User: The target is a DUF982 domain-containing protein from Mesorhizobium.

Target sequence: MTNKPFDRPITVDDPDVGRIEIASVREAMDYLSAVDWPFEDLLEKAIHTAEAALEGTCSTSDARDAFLKAARAANVVIFD

Starting nanobody, numbered sequentially: EVQLVESGGGLVQAGGSLRLSCVASGIDVDVNNMAWYRQPPGNERDWVATIIGEMLSYADSVKGRFTVSRDNAKNTLYLQMNSLEPEDTATYYCWDIRNRIWGQGTLVTVSS

Folding the sequences together gives this model.
Amino acid sequence: MTNKPFDRPITVDDPDVGRIEIASVREAMDYLSAVDWPFEDLLEKAIHTAEAALEGTCSTSDARDAFLKAARAANVVIFD
Amino acid sequence: EVQLVESGGGLVQAGGSLRLSCVASGIDVDVNNMAWYRQPPGNERDWVATIIGEMLSYADSVKGRFTVSRDNAKNTLYLQMNSLEPEDTATYYCWDIRNRIWGQGTLVTVSS
């Protein structure tokens, strides 16, 4: 399995990328990899949790929560 | 070091179409994570569209009229602009999200 949708999408409003809807684990990984992040430990956890969700070793909710924690720490505006 | 060069701008009548190109060059350059912005005369730069991997997002004012695509073999990002309106008149810039680099811009003028 190469992608797992979230139960509901996350909309981010990021000055570097504009407004973008993130609706799956793969999309969250792509966004995390696209921008330069100030908090490397939260970024690493978000990416590792997303990889685990794609492999089926944790839930998509776990990946979604780790993504939100990293994004909020980076002061990205979130519409959850 | 990455450099971005936009082209394809020009004068077009309302209802017309243009295709803009943004060619990326430099060591280890790609066009996977890019955005288009525009600056209308006398105004601030406005977000137009973003492509991150396979994710596409568009400003409400251009949805259904503009399409972003890329050709990785040519390191080129495209903006297809259809049903152009005078309000689309602006200098259009591509933006490399990760490297935080702007292109030099290409002017689009839409006459009524």

Expert: Every structure and every effect on binding described here comes from computation, not from experiment.

User: What does V31L do? The binder's V31, in CDR1, has no lasting contact with the target.

Expert: It is predicted to be tolerated, with no real gain or loss. Leucine makes no lasting contact either, so its extra carbon probably has nothing to act on. The starting design remains the incumbent.

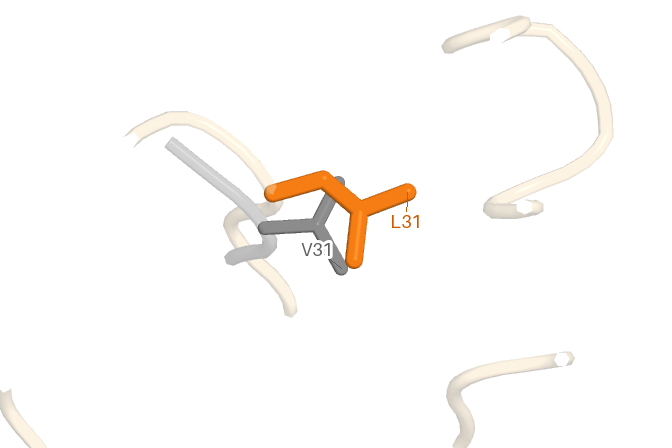
V31L is shown with the old side chain gray and the new one orange; target residues, blue in these close-ups, are too distant to appear. In every panel, a dashed line is a polar contact in that particular model; the text goes by what most predictions agree on, which may be fewer bonds.

User: And I97M in CDR3? The isoleucine rests against the target's V17 and V35.

Expert: The calculation disfavors it. Methionine keeps V17 but loses V35, suggesting that a compact, branched side chain spans the two valines better than a flexible one. I97 stays.

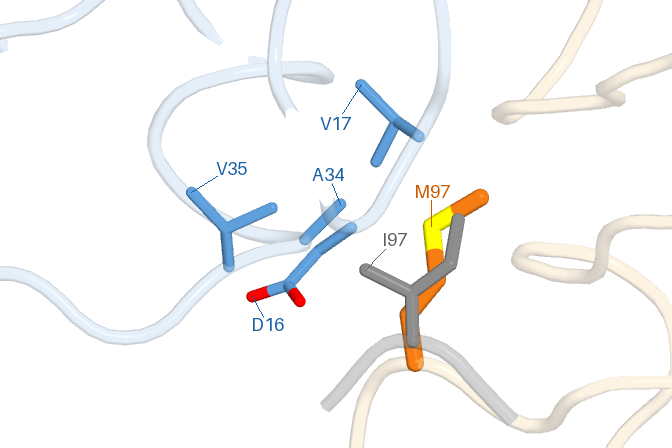
I97M is shown with target D16, V17, A34 and V35.

User: What about D28N/S57I? The binder's D28, in CDR1, makes no stable contact. S57, in CDR2, hydrogen-bonds to the backbone of target R19 and touches I20.

Expert: The pair is predicted to be very damaging and is dropped. No reliable binding mode emerges. Isoleucine cannot supply serine's hydroxyl, which may matter, but the two changes cannot be separated.

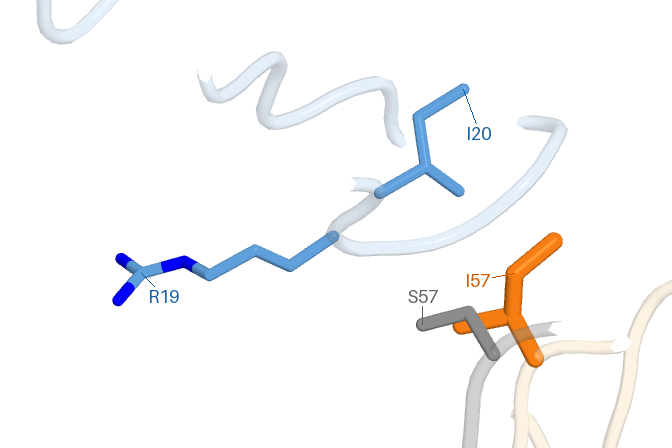
S57I is shown with target R19 and I20.

User: How does M55R/I97Y fare? M55, in CDR2, lies against target I20, E27, D30 and Y31, while I97 touches V17 and V35.

Expert: This variant is predicted to weaken binding sharply, so both residues stay. The model cannot place it with confidence. Arginine might seem suited to the target's acidic E27 and D30, but it replaces a nonpolar contact, and tyrosine may crowd the valines. Either could be responsible.

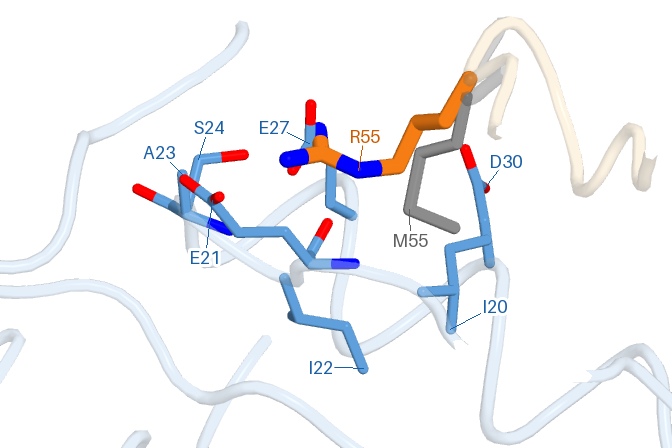
M55R, laid onto the earlier design's pose, is shown with target I20, E21, E27 and D30.

User: What happens with I52L? This CDR2 isoleucine sits against target V17, D30, Y31 and A34.

Expert: It is predicted to strengthen binding, and it becomes the incumbent. Leucine touches the same four residues. Elsewhere, the binder's W95 settles against target D16, while M55 loses I20 and Y31. These contacts do not clearly explain the gain, though leucine branches farther from the backbone and may fit this partly nonpolar patch better.

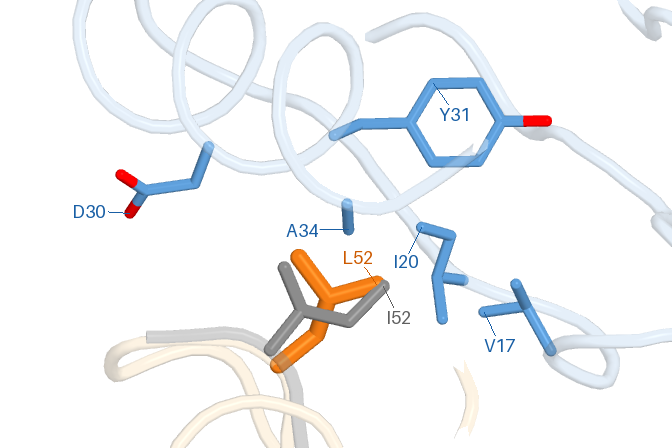
I52L is shown with target V17, I20, D30, Y31 and A34.

User: And L52T/S57R? L52 has those four neighbors, and S57 still bonds to the target's R19 backbone and touches I20.

Expert: The calculation strongly disfavors the combination, and the incumbent stands. There is no dependable structure to inspect. A smaller, more polar residue at 52 could cost packing, and a long cation at 57 could be hard to accommodate, but neither is tested alone.

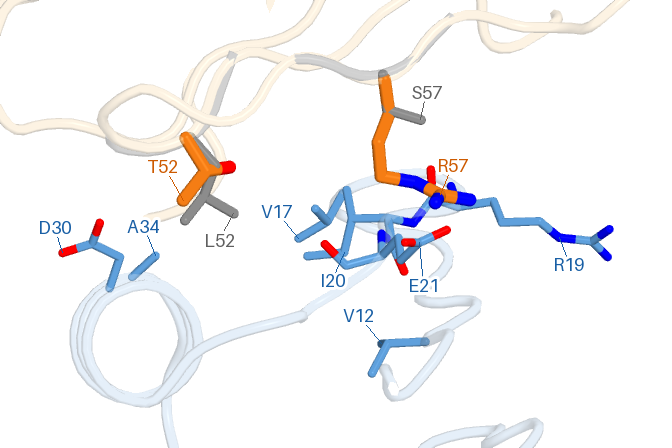
L52T/S57R, laid onto the earlier design's pose, is shown with target V17, R19, I20, E21, D30 and A34.

User: What does L52V do to the site where leucine meets target V17, D30, Y31 and A34?

Expert: Valine is predicted to destabilize the complex. It keeps D30 and A34 and picks up I20, but loses V17 and Y31. The binder's M55 regains I20 and Y31, apparently without making up the difference. Valine is probably too short, and L52 stays.

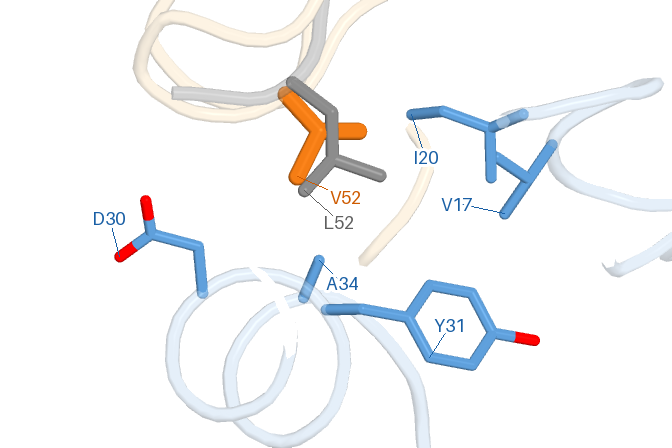
L52V is shown with target V17, I20, D30, Y31 and A34.

User: What about S57V/R100H? S57 contacts target R19 and I20, and R100, in CDR3, forms a salt bridge with target D16.

Expert: A large weakening of binding is predicted, and neither change is kept. The variant has no trustworthy placement on the target. Valine lacks a hydroxyl, and histidine is shorter than arginine and mostly neutral, so two polar interactions are at risk together.

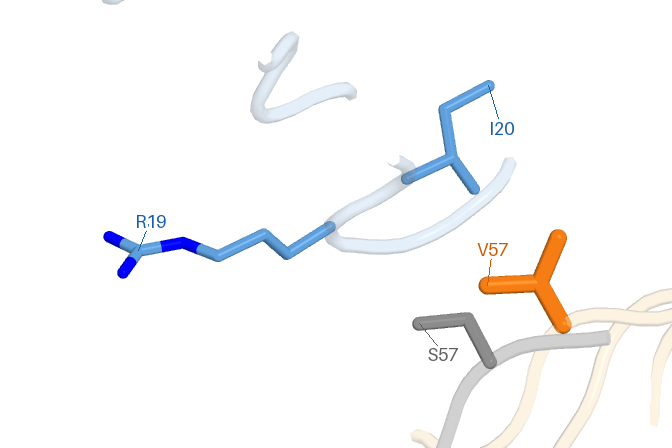
S57V is shown with target R19 and I20.

User: How does S57W fare, given serine's hydrogen bond to the target's R19 backbone and its contact with I20?

Expert: The change is predicted to be advantageous and joins L52 in the incumbent. Tryptophan lies across target I20, E21 and E27 and hydrogen-bonds to the E21 backbone. The binder's W47 gains I20 and M55 gains contacts with target R26 and D30, while T50 and L52 stop packing against V17. The broad ring probably helps by covering both strand and helix while still offering a hydrogen bond.

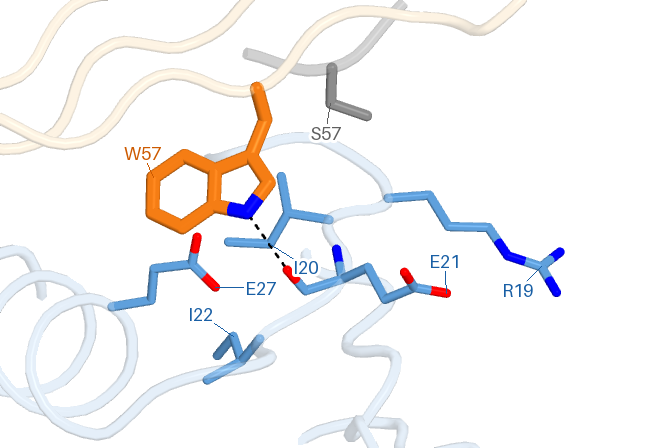
S57W is shown with target R19, I20, E21, I22 and E27.

User: With W57 in place, what does L52I do? Leucine now touches target D30, Y31 and A34.

Expert: Returning to isoleucine is disfavored by the calculation, so leucine stays. Y31 drops out of this residue's contacts, and the binder's I97 loses a contact with target D16. Leucine is preferred with either serine or tryptophan at 57, which points to shape, since the two isomers are the same size.

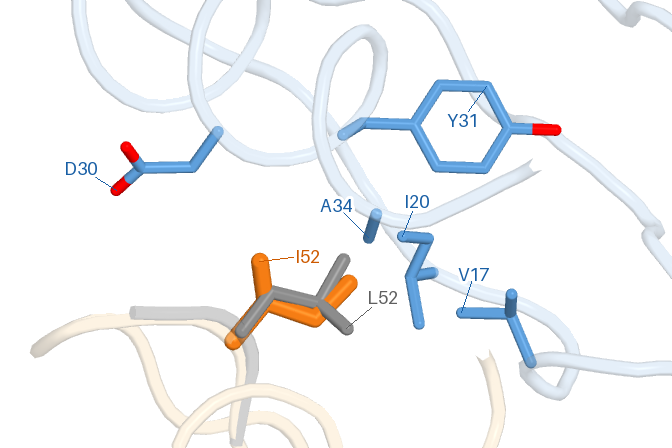
L52I is shown with target V17, I20, D30, Y31 and A34.

User: And L52A, at that same contact with target D30, Y31 and A34?

Expert: Alanine is predicted to destabilize the complex severely and is not adopted. No convincing arrangement of the two proteins is found. A lone methyl group probably leaves a gap against the target's helix.

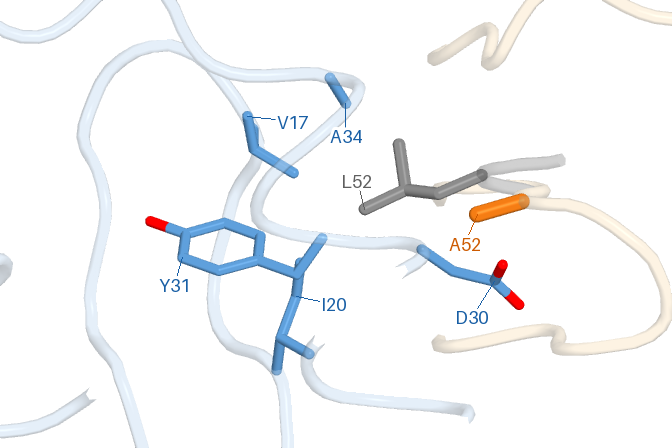
L52A is shown with target V17, I20, D30, Y31 and A34.

User: What happens with T50D? This CDR2 threonine hydrogen-bonds to the backbone of target V17.

Expert: The calculation disfavors it heavily, and T50 stays. The binding mode becomes uncertain. Aspartate cannot normally donate a hydrogen bond as threonine does, and it would probably bury a negative charge beside the target's nonpolar V17 and I20.

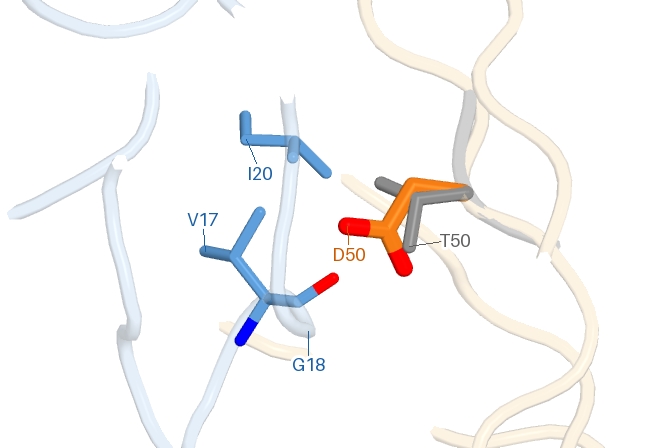
T50D, laid onto the earlier design's pose, is shown with target V17, G18 and I20.

User: What about R98S? This CDR3 arginine hydrogen-bonds to the backbone of target S33.

Expert: Predicted binding is essentially unchanged, and the incumbent keeps R98. Serine loses the hydrogen bond and only grazes target A34. That bond seems to contribute little here, perhaps because water can satisfy the same groups.

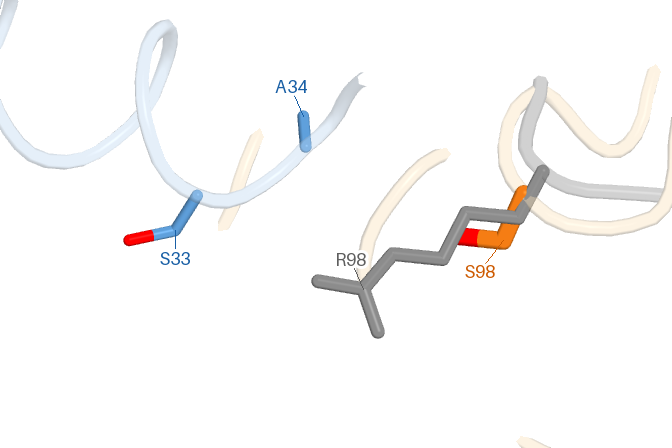
R98S is shown with target S33 and A34.

User: How does W57I/R100K fare? W57 covers target I20, E21 and E27 and bonds to the E21 backbone, while R100 pairs with target D16.

Expert: Together they are predicted to be highly damaging, and both are discarded. The model settles on no credible complex. Isoleucine lacks the ring's breadth and its hydrogen-bond donor, while lysine keeps the charge but alters its geometry. Their shares of the loss are unknown.

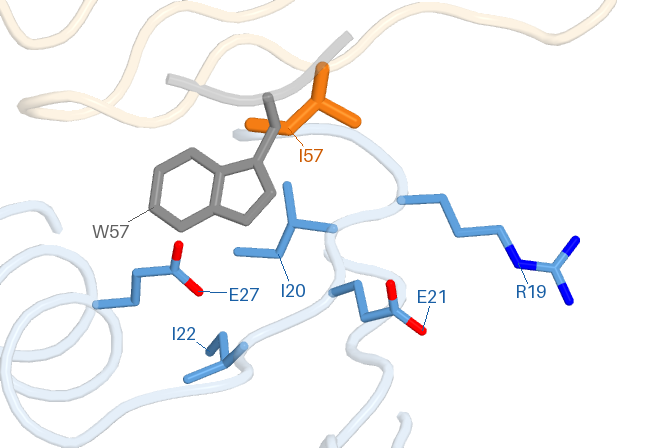
W57I is shown with target R19, I20, E21, I22 and E27.

User: And D30S/N33D, both in the binder's CDR1? Its D30 has no persistent contact, and its N33 touches target A34.

Expert: The pair is predicted to stabilize the complex, and both changes enter the incumbent. S30 stays clear of the target, and D33 still touches A34. The differences lie elsewhere: the binder's R98 gains a salt bridge with target D36 and L52 regains V17, while M55 loses target D30 and I97 loses D16. Moving a negative charge along CDR1 may reposition the neighboring loops, but neither change can be credited alone.

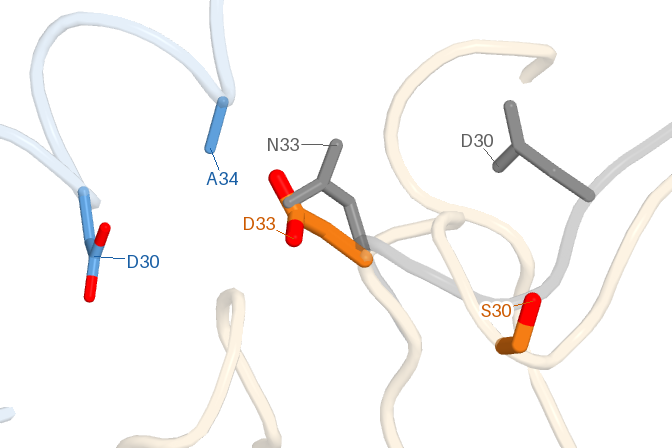
The binder's N33D and D30S are shown with target D30 and A34.

User: What does R98E do, now that the arginine bonds to the target's S33 backbone and pairs with D36?

Expert: It is predicted to weaken binding, so R98 is retained. Glutamate loses both interactions and merely brushes target A34. Since serine is tolerated in the previous incumbent, the cost probably comes from losing the newer salt bridge, from placing an acid near D36, or from both.

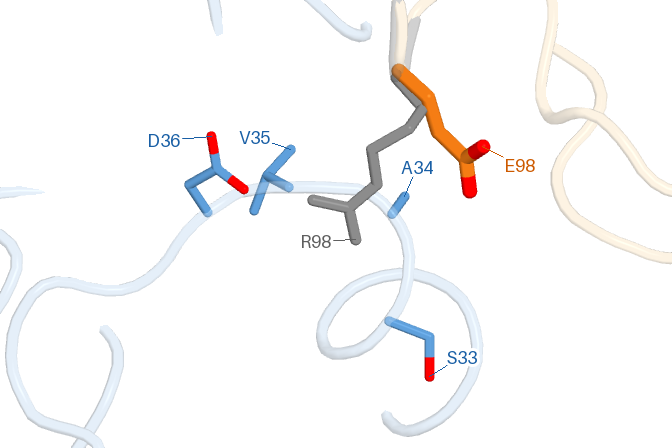
R98E is shown with target S33, A34, V35 and D36.

User: What about L52H? Leucine again contacts target V17, D30, Y31 and A34.

Expert: Histidine is strongly disfavored by the calculation, and L52 remains. Its contacts cannot be assigned with confidence. A rigid, polar ring probably suits this patch poorly, consistent with a need for a particular aliphatic shape.

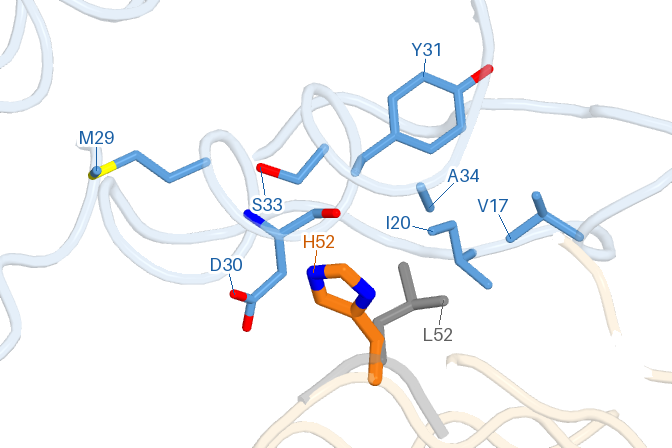
L52H, laid onto the earlier design's pose, is shown with target V17, I20, D30, Y31 and A34.

User: And W57M? Tryptophan spans target I20, E21 and E27, with its bond to the E21 backbone.

Expert: The complex is predicted to be greatly destabilized, so W57 stays. Methionine still touches I20 and E21 but loses E27 and the hydrogen bond. The binder's W47 also loses target I20, and M55 loses R26. Being nonpolar seems insufficient here: the ring probably supplies coverage and a hydrogen bond while supporting its neighbors.

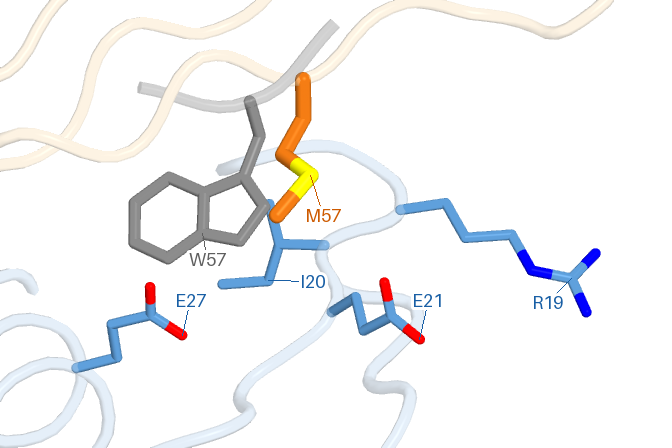
W57M is shown with target R19, I20, E21 and E27.

User: How does W57R/W95Y fare? W57 contacts target I20, E21 and E27, and W95, in CDR3, rests on target D16 and bonds to its backbone.

Expert: This variant is predicted to weaken binding greatly, and the incumbent holds. R57 keeps I20 and the E21 backbone bond and forms a salt bridge with E27. Y95 touches and hydrogen-bonds to D16, which the binder's Y37 and I97 now also contact. However, M55 loses target R26, and R98 loses its bridge to D36. The new polar contacts may not repay the loss of two large rings, though the cost cannot be assigned to either change.

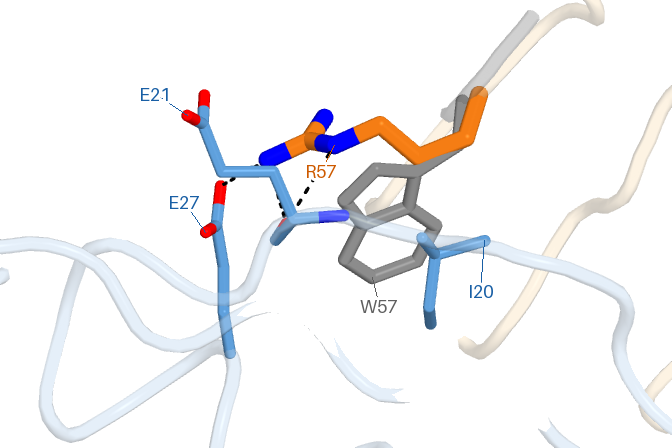
W57R is shown with target I20, E21 and E27.

User: Which design is best overall?

Expert: The incumbent carrying D30S/N33D/I52L/S57W is predicted to bind far more strongly than the starting design, and its modelled interface is confident.

Final sequence: EVQLVESGGGLVQAGGSLRLSCVASGIDVSVNDMAWYRQPPGNERDWVATILGEMLWYADSVKGRFTVSRDNAKNTLYLQMNSLEPEDTATYYCWDIRNRIWGQGTLVTVSS

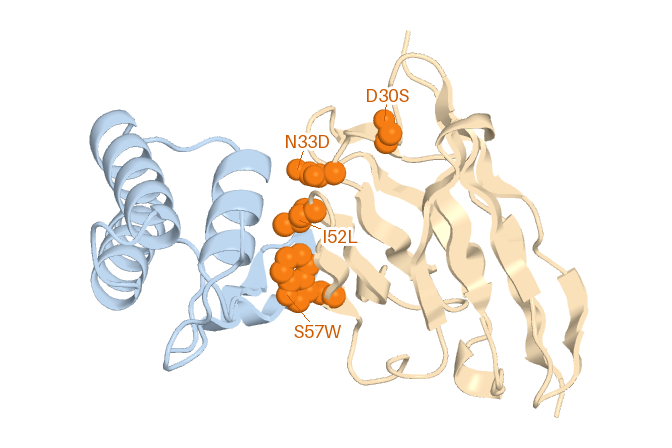
The final complex is shown with the target pale blue, the binder pale orange and the side chains that differ from the start as orange spheres.

User: What does this target want from a binder?

Expert: The predictions favor close shape matching in CDR2. Position 52 does best with leucine against target V17, D30, Y31 and A34. Position 57 does best with tryptophan, covering target I20, E21 and E27 and bonding to the E21 backbone. Between them, M55 meets target R26 and E27.

The target's stretch from P15 to V17 offers backbone hydrogen bonds to the binder's Y37, W95, W47 and T50. Threonine is favored over an acid at 50, and isoleucine over methionine at 97, beside target V17. The framework residues Y37 and W47 are never varied, so their importance is inferred from contacts alone.

The binder's R98 and R100 pair with target D36 and D16, although R100 is only changed in combination. In CDR1, S30 and D33 are favored as a pair, while position 31 accepts valine or leucine.

The predictions argue against shorter, polar or beta-branched residues at 52, against replacing the ring at 57, and against negative charge at 50 or 98. They also give no support to adding arginine simply because target acids are nearby, since every variant that does so, each with a second change, is strongly disfavored.